Side-chain swaps in a minibinder against 5-demethoxyubiquinone hydroxylase

The target was fungal mitochondrial 5-demethoxyubiquinone hydroxylase.

Target sequence: MVNSWQNMHLERKRHVLVDNIIRVDRAGELAANWIYSGQHAVLGSDVKMGSLIQNMWEQEKKHLSVMDKLQLQYRVRPTALSDVAKGVSFALGVSTALMGNEAAMACTEAVETVIGEHYDDQLKELESVTGDDEIEDLKRIIAEFRDDELEHLDTAVEHHSQRAPAHALLSAVIGKGCEVAIDLCKRV

Starting binder: QDDDDLDDLASDQMARYLILRLEYLVRKADANGNTPEIQAKIAETAAKLRAVSPEDEDFIREVERR

Predicted starting complex, target first:
């Protein structure tokens, strides 16, 4: 039987894990929201691309709404990087959309690959925690969001993301930037 | 030679993306049924991964076995 001191220690570890997950994931959903907002500002009136961007953006709005509720429920502080993430993400969405449809989709591909991997890694980390109804609820949410992000990735590729000018450079820079941003959100 | 480094980075990222996409499509097939549309996407994605990353052949065959 685990004694009272060990129970307090395990609950602190659980709180830190949940806190970090919600803080980082909300930042990612906020960033995705502002990327799509930027892309929509440029391509929103395009007959095909506007509708496609709007659909993905609406799903990210739902994701952010869920993360906002979780943040309040668990009293998670927002990352210190929130305002920088908004500005950088909007600029990224605008600039890649100005380069054309394929560059906008290359941005989506790169971002969603990193976010999909991130959510998948979180699910693997959470698999070690059993017998906790709140963790099981969190797992269901993260798994749904992971698959939604991978659907956006699939959509980006179907709309020729890989034909973007300098696709390898865009993918490397955006992908690495996202990985660094996730790591920083874990720390601040 | 420096071009080879950029090509390697692009190929590695493409392989990561295609592996994630295959895993997603398999989960979608498990959840919603392996429809002809999902099978076609799996086959297309597997072909692309095989072209970019021949060393992932065992993983590709495992996905295709489903």
């Amino acid at each position: 039987m685990v004694n009272s001191w060990q129970n307090m220690h395990l609950e602190r570890k659980r709180h830190v894990l949940v806190d970090n997950i919600i803080r980082v994931d909300r930042a990612g959903e906020l960033a995705a929201n502002w990327i799509y907002s930027g892309q929509h500002a440029v391509l929103g009136s395009d007959v095909k691309m506007g509708s496609l961007i709007q659909n993905m953006w609406e799903q990210e709005k739902k994701h952010l709404s869920v993360m906002d509720k979780l943040q309040l429920q668990y009293r998670v502080r927002p990352t210190a990087l929130s305002d920088v993430a908004k500005g950088v993400s909007f600029a990224l969405g605008v600039s890649t959309a100005l380069m054309g449809n394929e560059a906008a989709m290359a941005c989506t591909e790169a971002v969603e690959t990193v976010i999909g991997e991130h959510y998948d890694d979180q699910l693997k980390e959470l698999e070690s925690v059993t017998g906790d109804d709140e963790i099981e609820d969190l797992k269901r949410i993260i798994a749904e969001f992971r698959d939604d992000e991978l659907e956006h990735l699939d959509t980006a590729v179907e709309h020729h993301s890989q034909r973007a000018p300098a696709h390898a450079l865009l993918s490397a820079v955006i992908g690495k930037g996202c990985e660094v941003a996730i790591d920083l959100c874990k720390r601040v | 030679q420096d071009d080879d480094d950029l090509d390697d980075l692009a190929s590695d990222q493409m392989a990561r993306y295609l592996i994630l996409r295959l895993e997603y499509l398999v989960r979608k097939a498990d959840a919603n049924g392996n429809t002809p549309e999902i099978q076609a996407k799996i086959a297309e994605t597997a072909a692309k991964l095989r072209a970019v990353s021949p060393e992932d052949e065992d993983f590709i065959r495992e996905v295709e076995r489903r």

All structures and outcomes here were computed, and none was measured.

The first candidate put glutamine in place of the binder's Arg21 and tryptophan in place of Tyr24, both on helix 1. Arg21 had formed a salt bridge with target Asp154, and Tyr24 had rested on target Asp147 and Leu150. Against the starting design, the swaps were predicted to leave binding about unchanged. The larger ring also reached target Glu151 and Asp154, perhaps offsetting the lost salt bridge. The starting design remained the current lead.

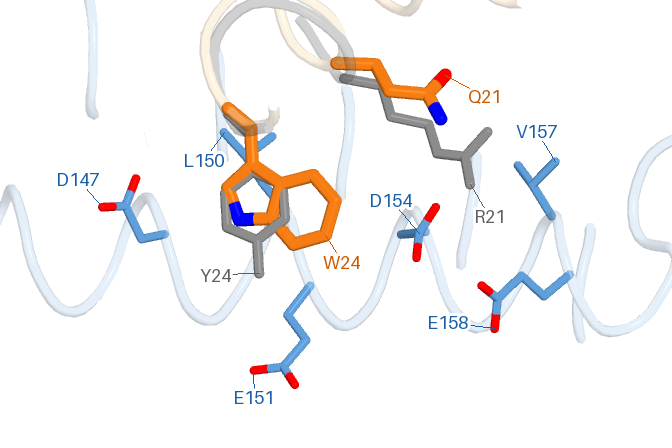
Gln21 and Trp24 near target Leu150 and Asp154, with old side chains gray, new ones orange and target residues blue. Here and below, any dashes link polar atoms that lie close in one sampled model; the text counts only contacts that most of the models share.

Next came aspartate in place of Gln13 and phenylalanine in place of Arg27, on the same helix. Gln13 had touched target Ser171 and hydrogen-bonded to the Ala172 backbone, while Arg27 had paired with target Asp147. Binding was expected to decrease relative to the current lead. No reliable bound structure emerged, but adding negative charge and removing positive charge plausibly suited this acidic site poorly.

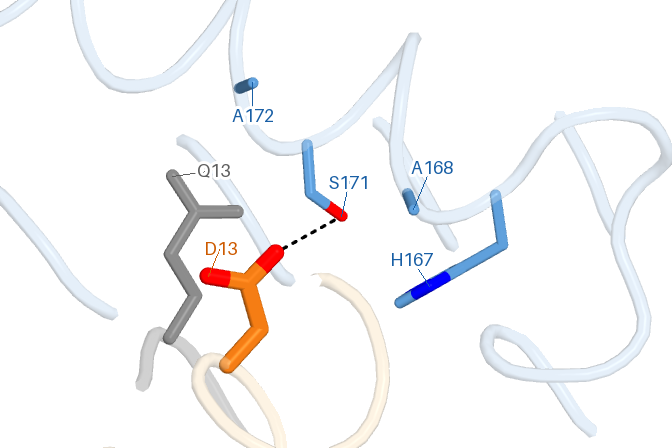
Aspartate in place of Gln13 near target Ser171 and Ala172.

Another candidate had arginine in place of Leu9, lysine in place of Arg16, serine in place of Leu20 and valine in place of Arg21. On the target, Leu9 had touched Ala172, Leu20 had covered Thr113, Glu117 and Leu150, and the arginines had paired with Glu117, Glu179 and Asp154. This variant was modelled as binding less tightly than the current lead. Its placement was uncertain, so lost packing could not be told apart from lost charge pairing.

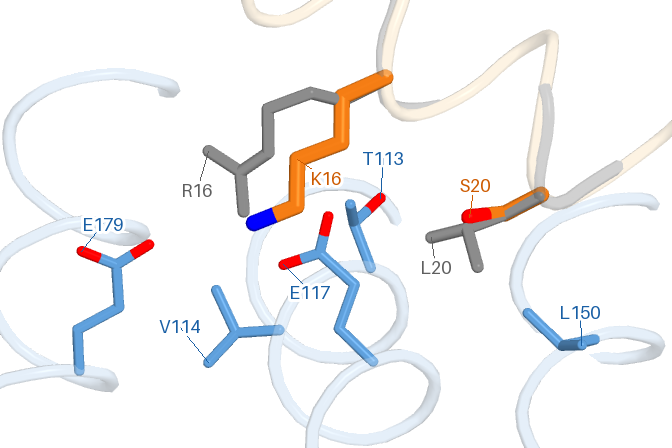
Lys16 and Ser20, overlaid on the earlier design's pose, near target Glu117, Leu150 and Glu179.

Isoleucine in place of Leu20 and threonine in place of Arg27 altered the residues that had met target Leu150 and Asp147, respectively. On this prediction, the swaps would weaken binding. The new contacts could not be established, though threonine has no charge with which to keep the salt bridge.

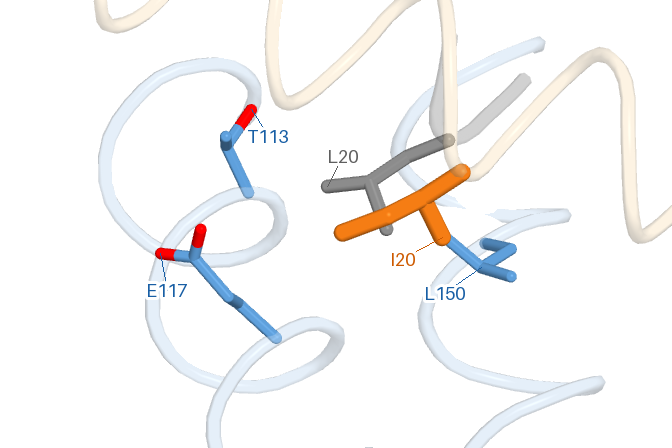
Isoleucine in place of Leu20 near target Thr113, Glu117 and Leu150.

Phenylalanine in place of Gln13 came with glutamine in place of Met14. Gln13 had lain against target Ser171 and Ala172, and Met14 against target Gln162. Against the current lead, the pair was predicted to give a better binder. Phe13 settled among target Ala110, Thr113, Val114, Ser171 and Gly175, while Gln14 only grazed target Gln162 and His167. Burying a ring among small residues probably helped, although neither swap was tried alone. Both were carried forward.

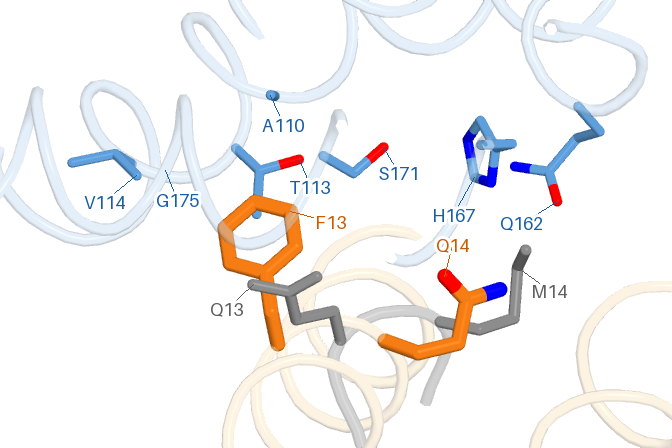
Phe13 and Gln14 with target Ala110, Val114, Gln162 and Gly175.

That design then received histidine in place of both Tyr17 and Leu20. Tyr17 had touched target Glu109, Thr113, Leu153 and Val157 and hydrogen-bonded to Gln162, and Leu20 had spanned target Thr113, Gly116, Glu117 and Leu150. Binding was expected to decrease. No dependable complex was obtained, but two polar rings may have been costly to bury.

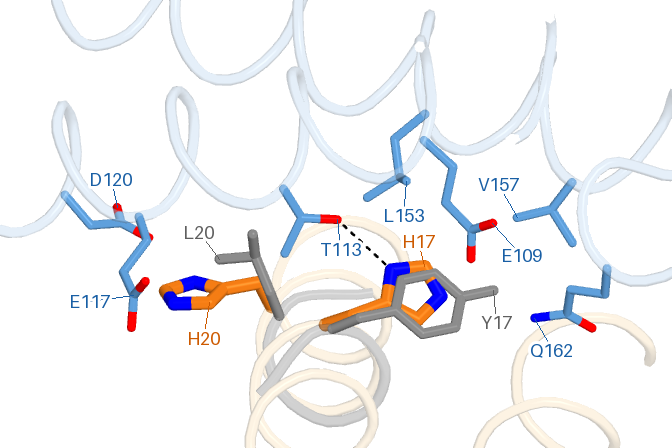
His17 and His20 near target Glu109, Thr113, Glu117 and Leu153.

The next candidate combined tyrosine in place of Leu20, lysine in place of Arg21, threonine in place of Arg27 and, on helix 2, arginine in place of Lys41. Leu20 had sat against target Gly116, and the three basic residues had paired with target Asp147, Asp154 and Glu158. The variant was modelled as binding far less tightly than the current lead. Its position was unresolved, leaving crowding by tyrosine and the loss of Arg27's charge as possible causes.

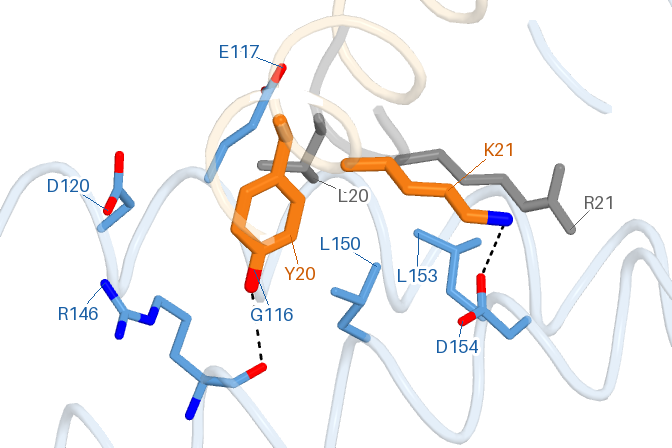
Tyr20 and Lys21 near target Gly116, Leu150 and Asp154.

Tyrosine was then put in place of both Leu9, which had touched target Ala172, and Arg27, the partner of target Asp147. On this prediction, binding would be weaker. There were no trustworthy contacts to explain it, although the Arg27 charge was again missing.

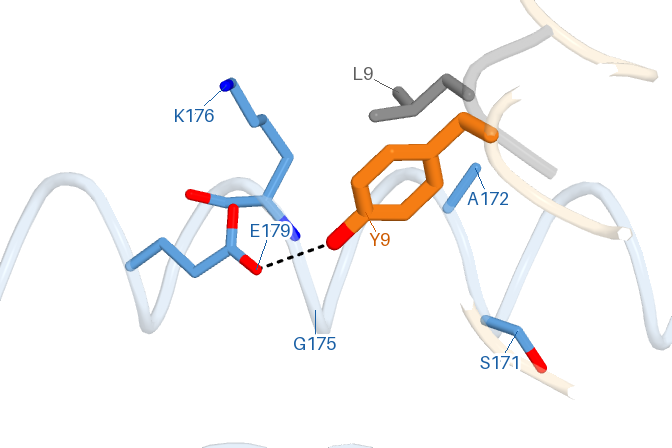
Tyrosine in place of Leu9 near target Ala172 and Lys176.

Leucine in place of Gln14 accompanied tyrosine in place of Glu23. Gln14 had brushed target Gln162 and His167, and Glu23 had sat near the like charge of target Asp120. Against the current lead, the pair was predicted to give a poorer binder. Removing an apparent repulsion was not enough, and without a settled structure the cause stayed unclear.

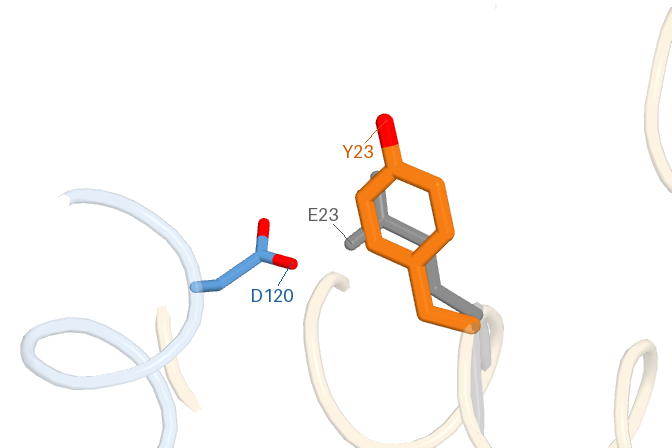
Tyrosine in place of Glu23 beside target Asp120.

Valine in place of Tyr24 was paired with phenylalanine in place of Leu25. Tyr24 had covered target Leu150 and Glu151, while Leu25 had made no lasting target contact. Binding was expected to fall below that of the current lead. The binder could not be placed reliably, but valine may have been too short to cover the same surface.

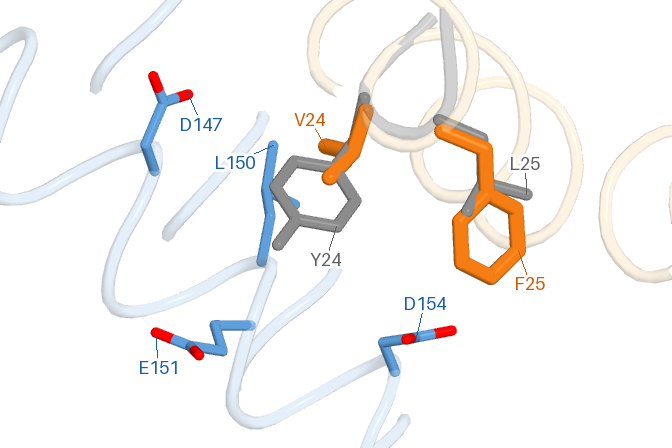
Val24 and Phe25, overlaid on the earlier design's pose, near target Leu150 and Glu151.

Another candidate carried histidine in place of Asp2 and valine in place of Tyr17. Asp2, in a loop, had no steady partner, whereas Tyr17 had reached target Glu109, Thr113, Leu153, Val157 and Gln162. This variant was modelled as binding far more tightly than the current lead. His2 also found no partner, and Val17 kept only target Glu109 and Thr113, while binder Lys41 gained packing against target Asp154. The contacts did not explain so large a gain. A compact side chain may have let the helix seat better, and losing Asp2's negative charge may also have helped. Both swaps were kept.

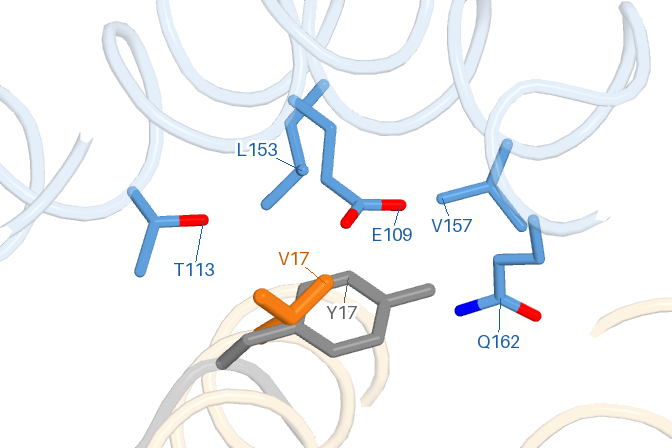
Valine in place of Tyr17 near target Glu109, Thr113 and Leu153.

Proline in place of Leu6 and phenylalanine in place of Leu18 followed, both on helix 1. Leu6 had leaned on target Leu169, and Leu18 had skimmed target Gln162. On this prediction, the swaps would make little difference to binding. Pro6 lost its contact, and Phe18 packed against Gln162, which lost a hydrogen bond from binder Lys48. These changes may have cancelled, and neither swap was kept.

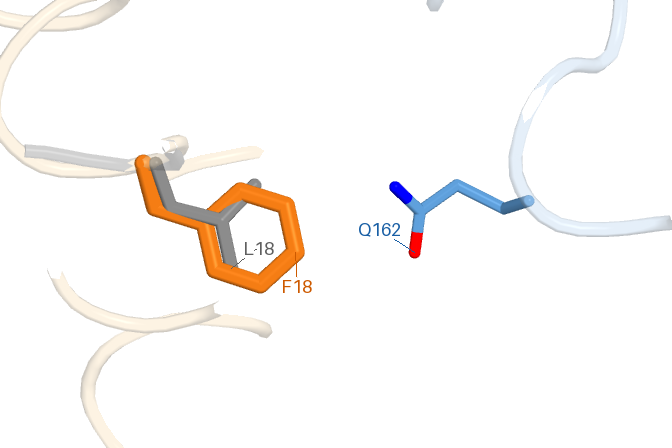
Phenylalanine in place of Leu18 beside target Gln162.

Next came arginine in place of Phe13 and asparagine in place of Glu23. Phe13 had filled the patch around target Ala110, Val114 and Gly175, and Glu23 had lain near target Asp120. Against the current lead, the pair was predicted to give a far poorer binder. Arg13 gained a salt bridge to target Glu179 but gave up Ala110, Thr113 and Val114, and Asn23 made no stable contact. The new charge pair probably could not repay the loss of the buried ring.

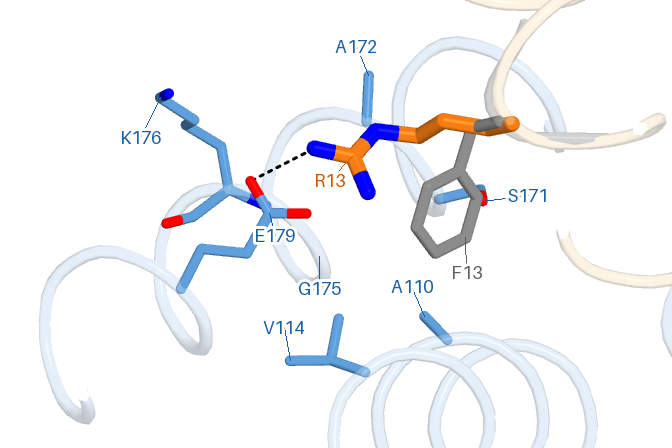
Arginine in place of Phe13 with target Ala110, Val114 and Glu179.

Histidine was then tried in place of both Leu20, which had spanned target Thr113, Gly116, Glu117 and Leu150, and Arg27, which had paired with target Asp147. Binding was expected to decrease. His20 held only Glu117, adding a hydrogen bond, while binder Arg16 lost its packing there and His27 scarcely reached Asp147. The hydrogen bond seemed a poor trade for the lost packing and salt bridge.

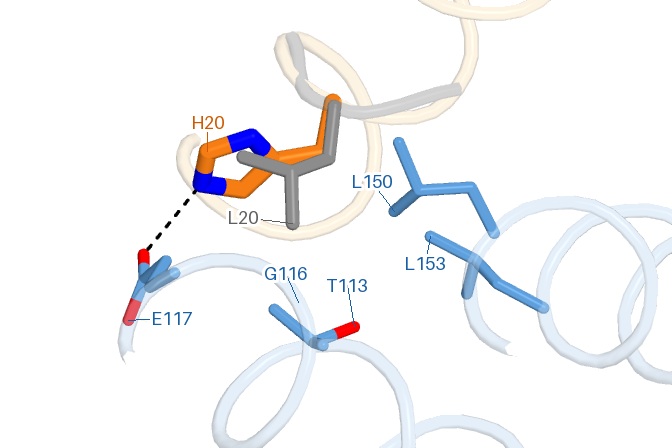
Histidine in place of Leu20 near target Glu117 and Leu150.

Alanine in place of Leu9 came with histidine in place of Arg16. Leu9 had touched target Ala172, and Arg16 had bridged target Glu117 and Glu179. The variant was modelled as binding less tightly than the current lead. Ala9 fell short of the target, and His16 touched target Thr113 and hydrogen-bonded to Glu117 without either salt bridge. A shorter, mostly neutral side chain was probably ill suited to linking the acids, though the lost packing at position 9 may also have mattered.

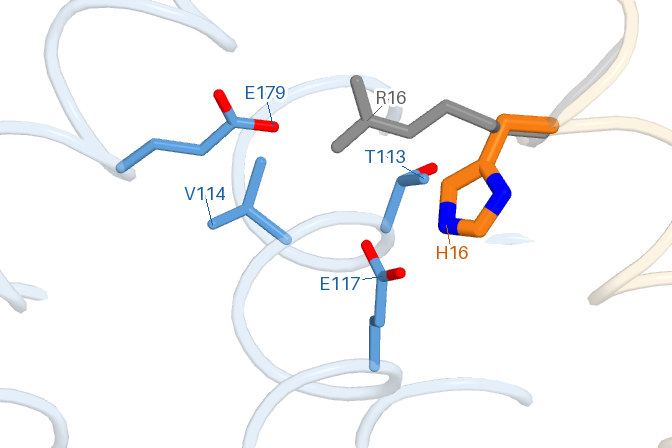
Histidine in place of Arg16 near target Thr113, Glu117 and Glu179.

Histidine in place of Val17 was combined with asparagine in place of Tyr24. Val17 had met target Glu109 and Thr113, and Tyr24 had covered target Leu150, Glu151 and Asp154. On this prediction, binding would be far weaker. His17 hydrogen-bonded to Glu109 and touched target Leu153, Asn24 kept only Leu150, and binder Lys28 paired with Glu151. The added polar contacts apparently could not replace the fit of valine and the aromatic ring.

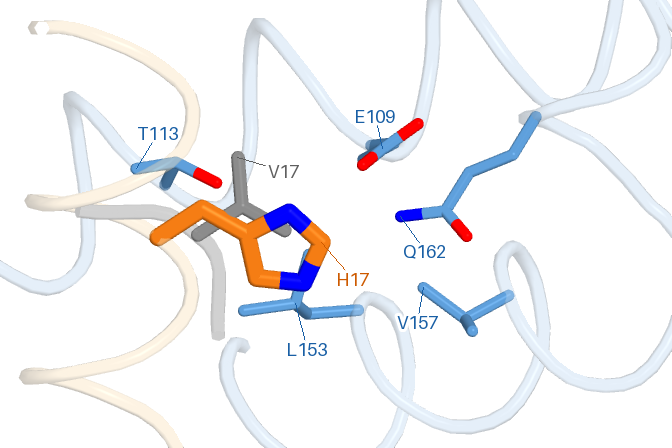
Histidine in place of Val17 near target Glu109 and Leu153.

Another candidate had phenylalanine in place of Leu9, alanine in place of Leu20, arginine in place of Ala40 on helix 2 and asparagine in place of Arg65 on helix 3. Leu9 had touched target Ala172 and Leu20 the patch around target Gly116, while the other two had no steady partners. Against the current lead, the set was predicted to give a better binder. Phe9 spread over target Leu169, Ala172, Val173 and Lys176. Binder Arg40 and Arg21 formed salt bridges with target Glu158 as Lys41 lost its own there. Ala20 made only glancing contact, and Asn65 had no partner. The wider packing and new charge pairs may have helped, but no swap was isolated. All four were kept.

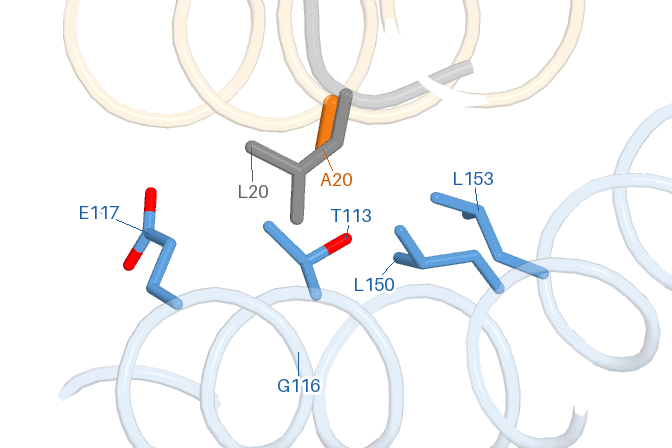
Alanine in place of Leu20 near target Thr113, Leu150 and Leu153.

This was the best design overall, predicted to bind far better than the start: QHDDDLDDFASDFQARVLIARLEYLVRKADANGNTPEIQRKIAETAAKLRAVSPEDEDFIREVENR

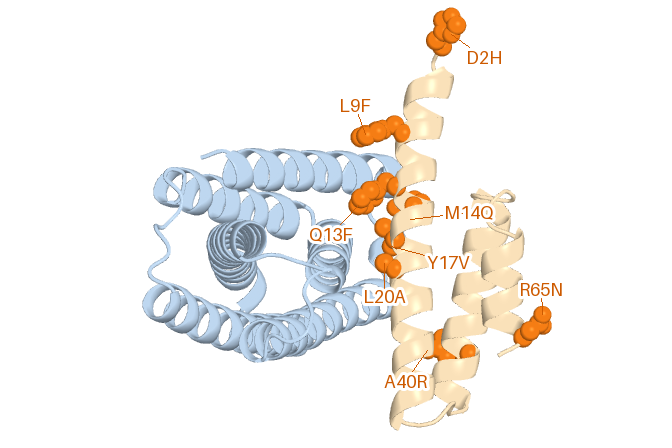
The final complex, with the target pale blue, the binder pale orange and side chains that differ from the start as orange spheres.

For this target, the predictions favored nonpolar packing along binder helix 1: phenylalanine at 13 among the small residues around target Ala110 and Gly175, phenylalanine at 9 over target Leu169 and Val173, compact valine at 17, and an aromatic ring at 24 over target Leu150. They also favored long, positive side chains facing the target's acids, with binder Arg16 at Glu117 and Glu179, Arg27 at Asp147, and Arg21, Arg40 and Lys41 around Asp154 and Glu158. Position 20 accommodated leucine or alanine.

The predictions went against candidates with a charge at 13, histidine at 17 or 20, a small residue at 24, or a replacement for Arg16 or Arg27. Because every candidate carried several swaps, each of these preferences remained an inference.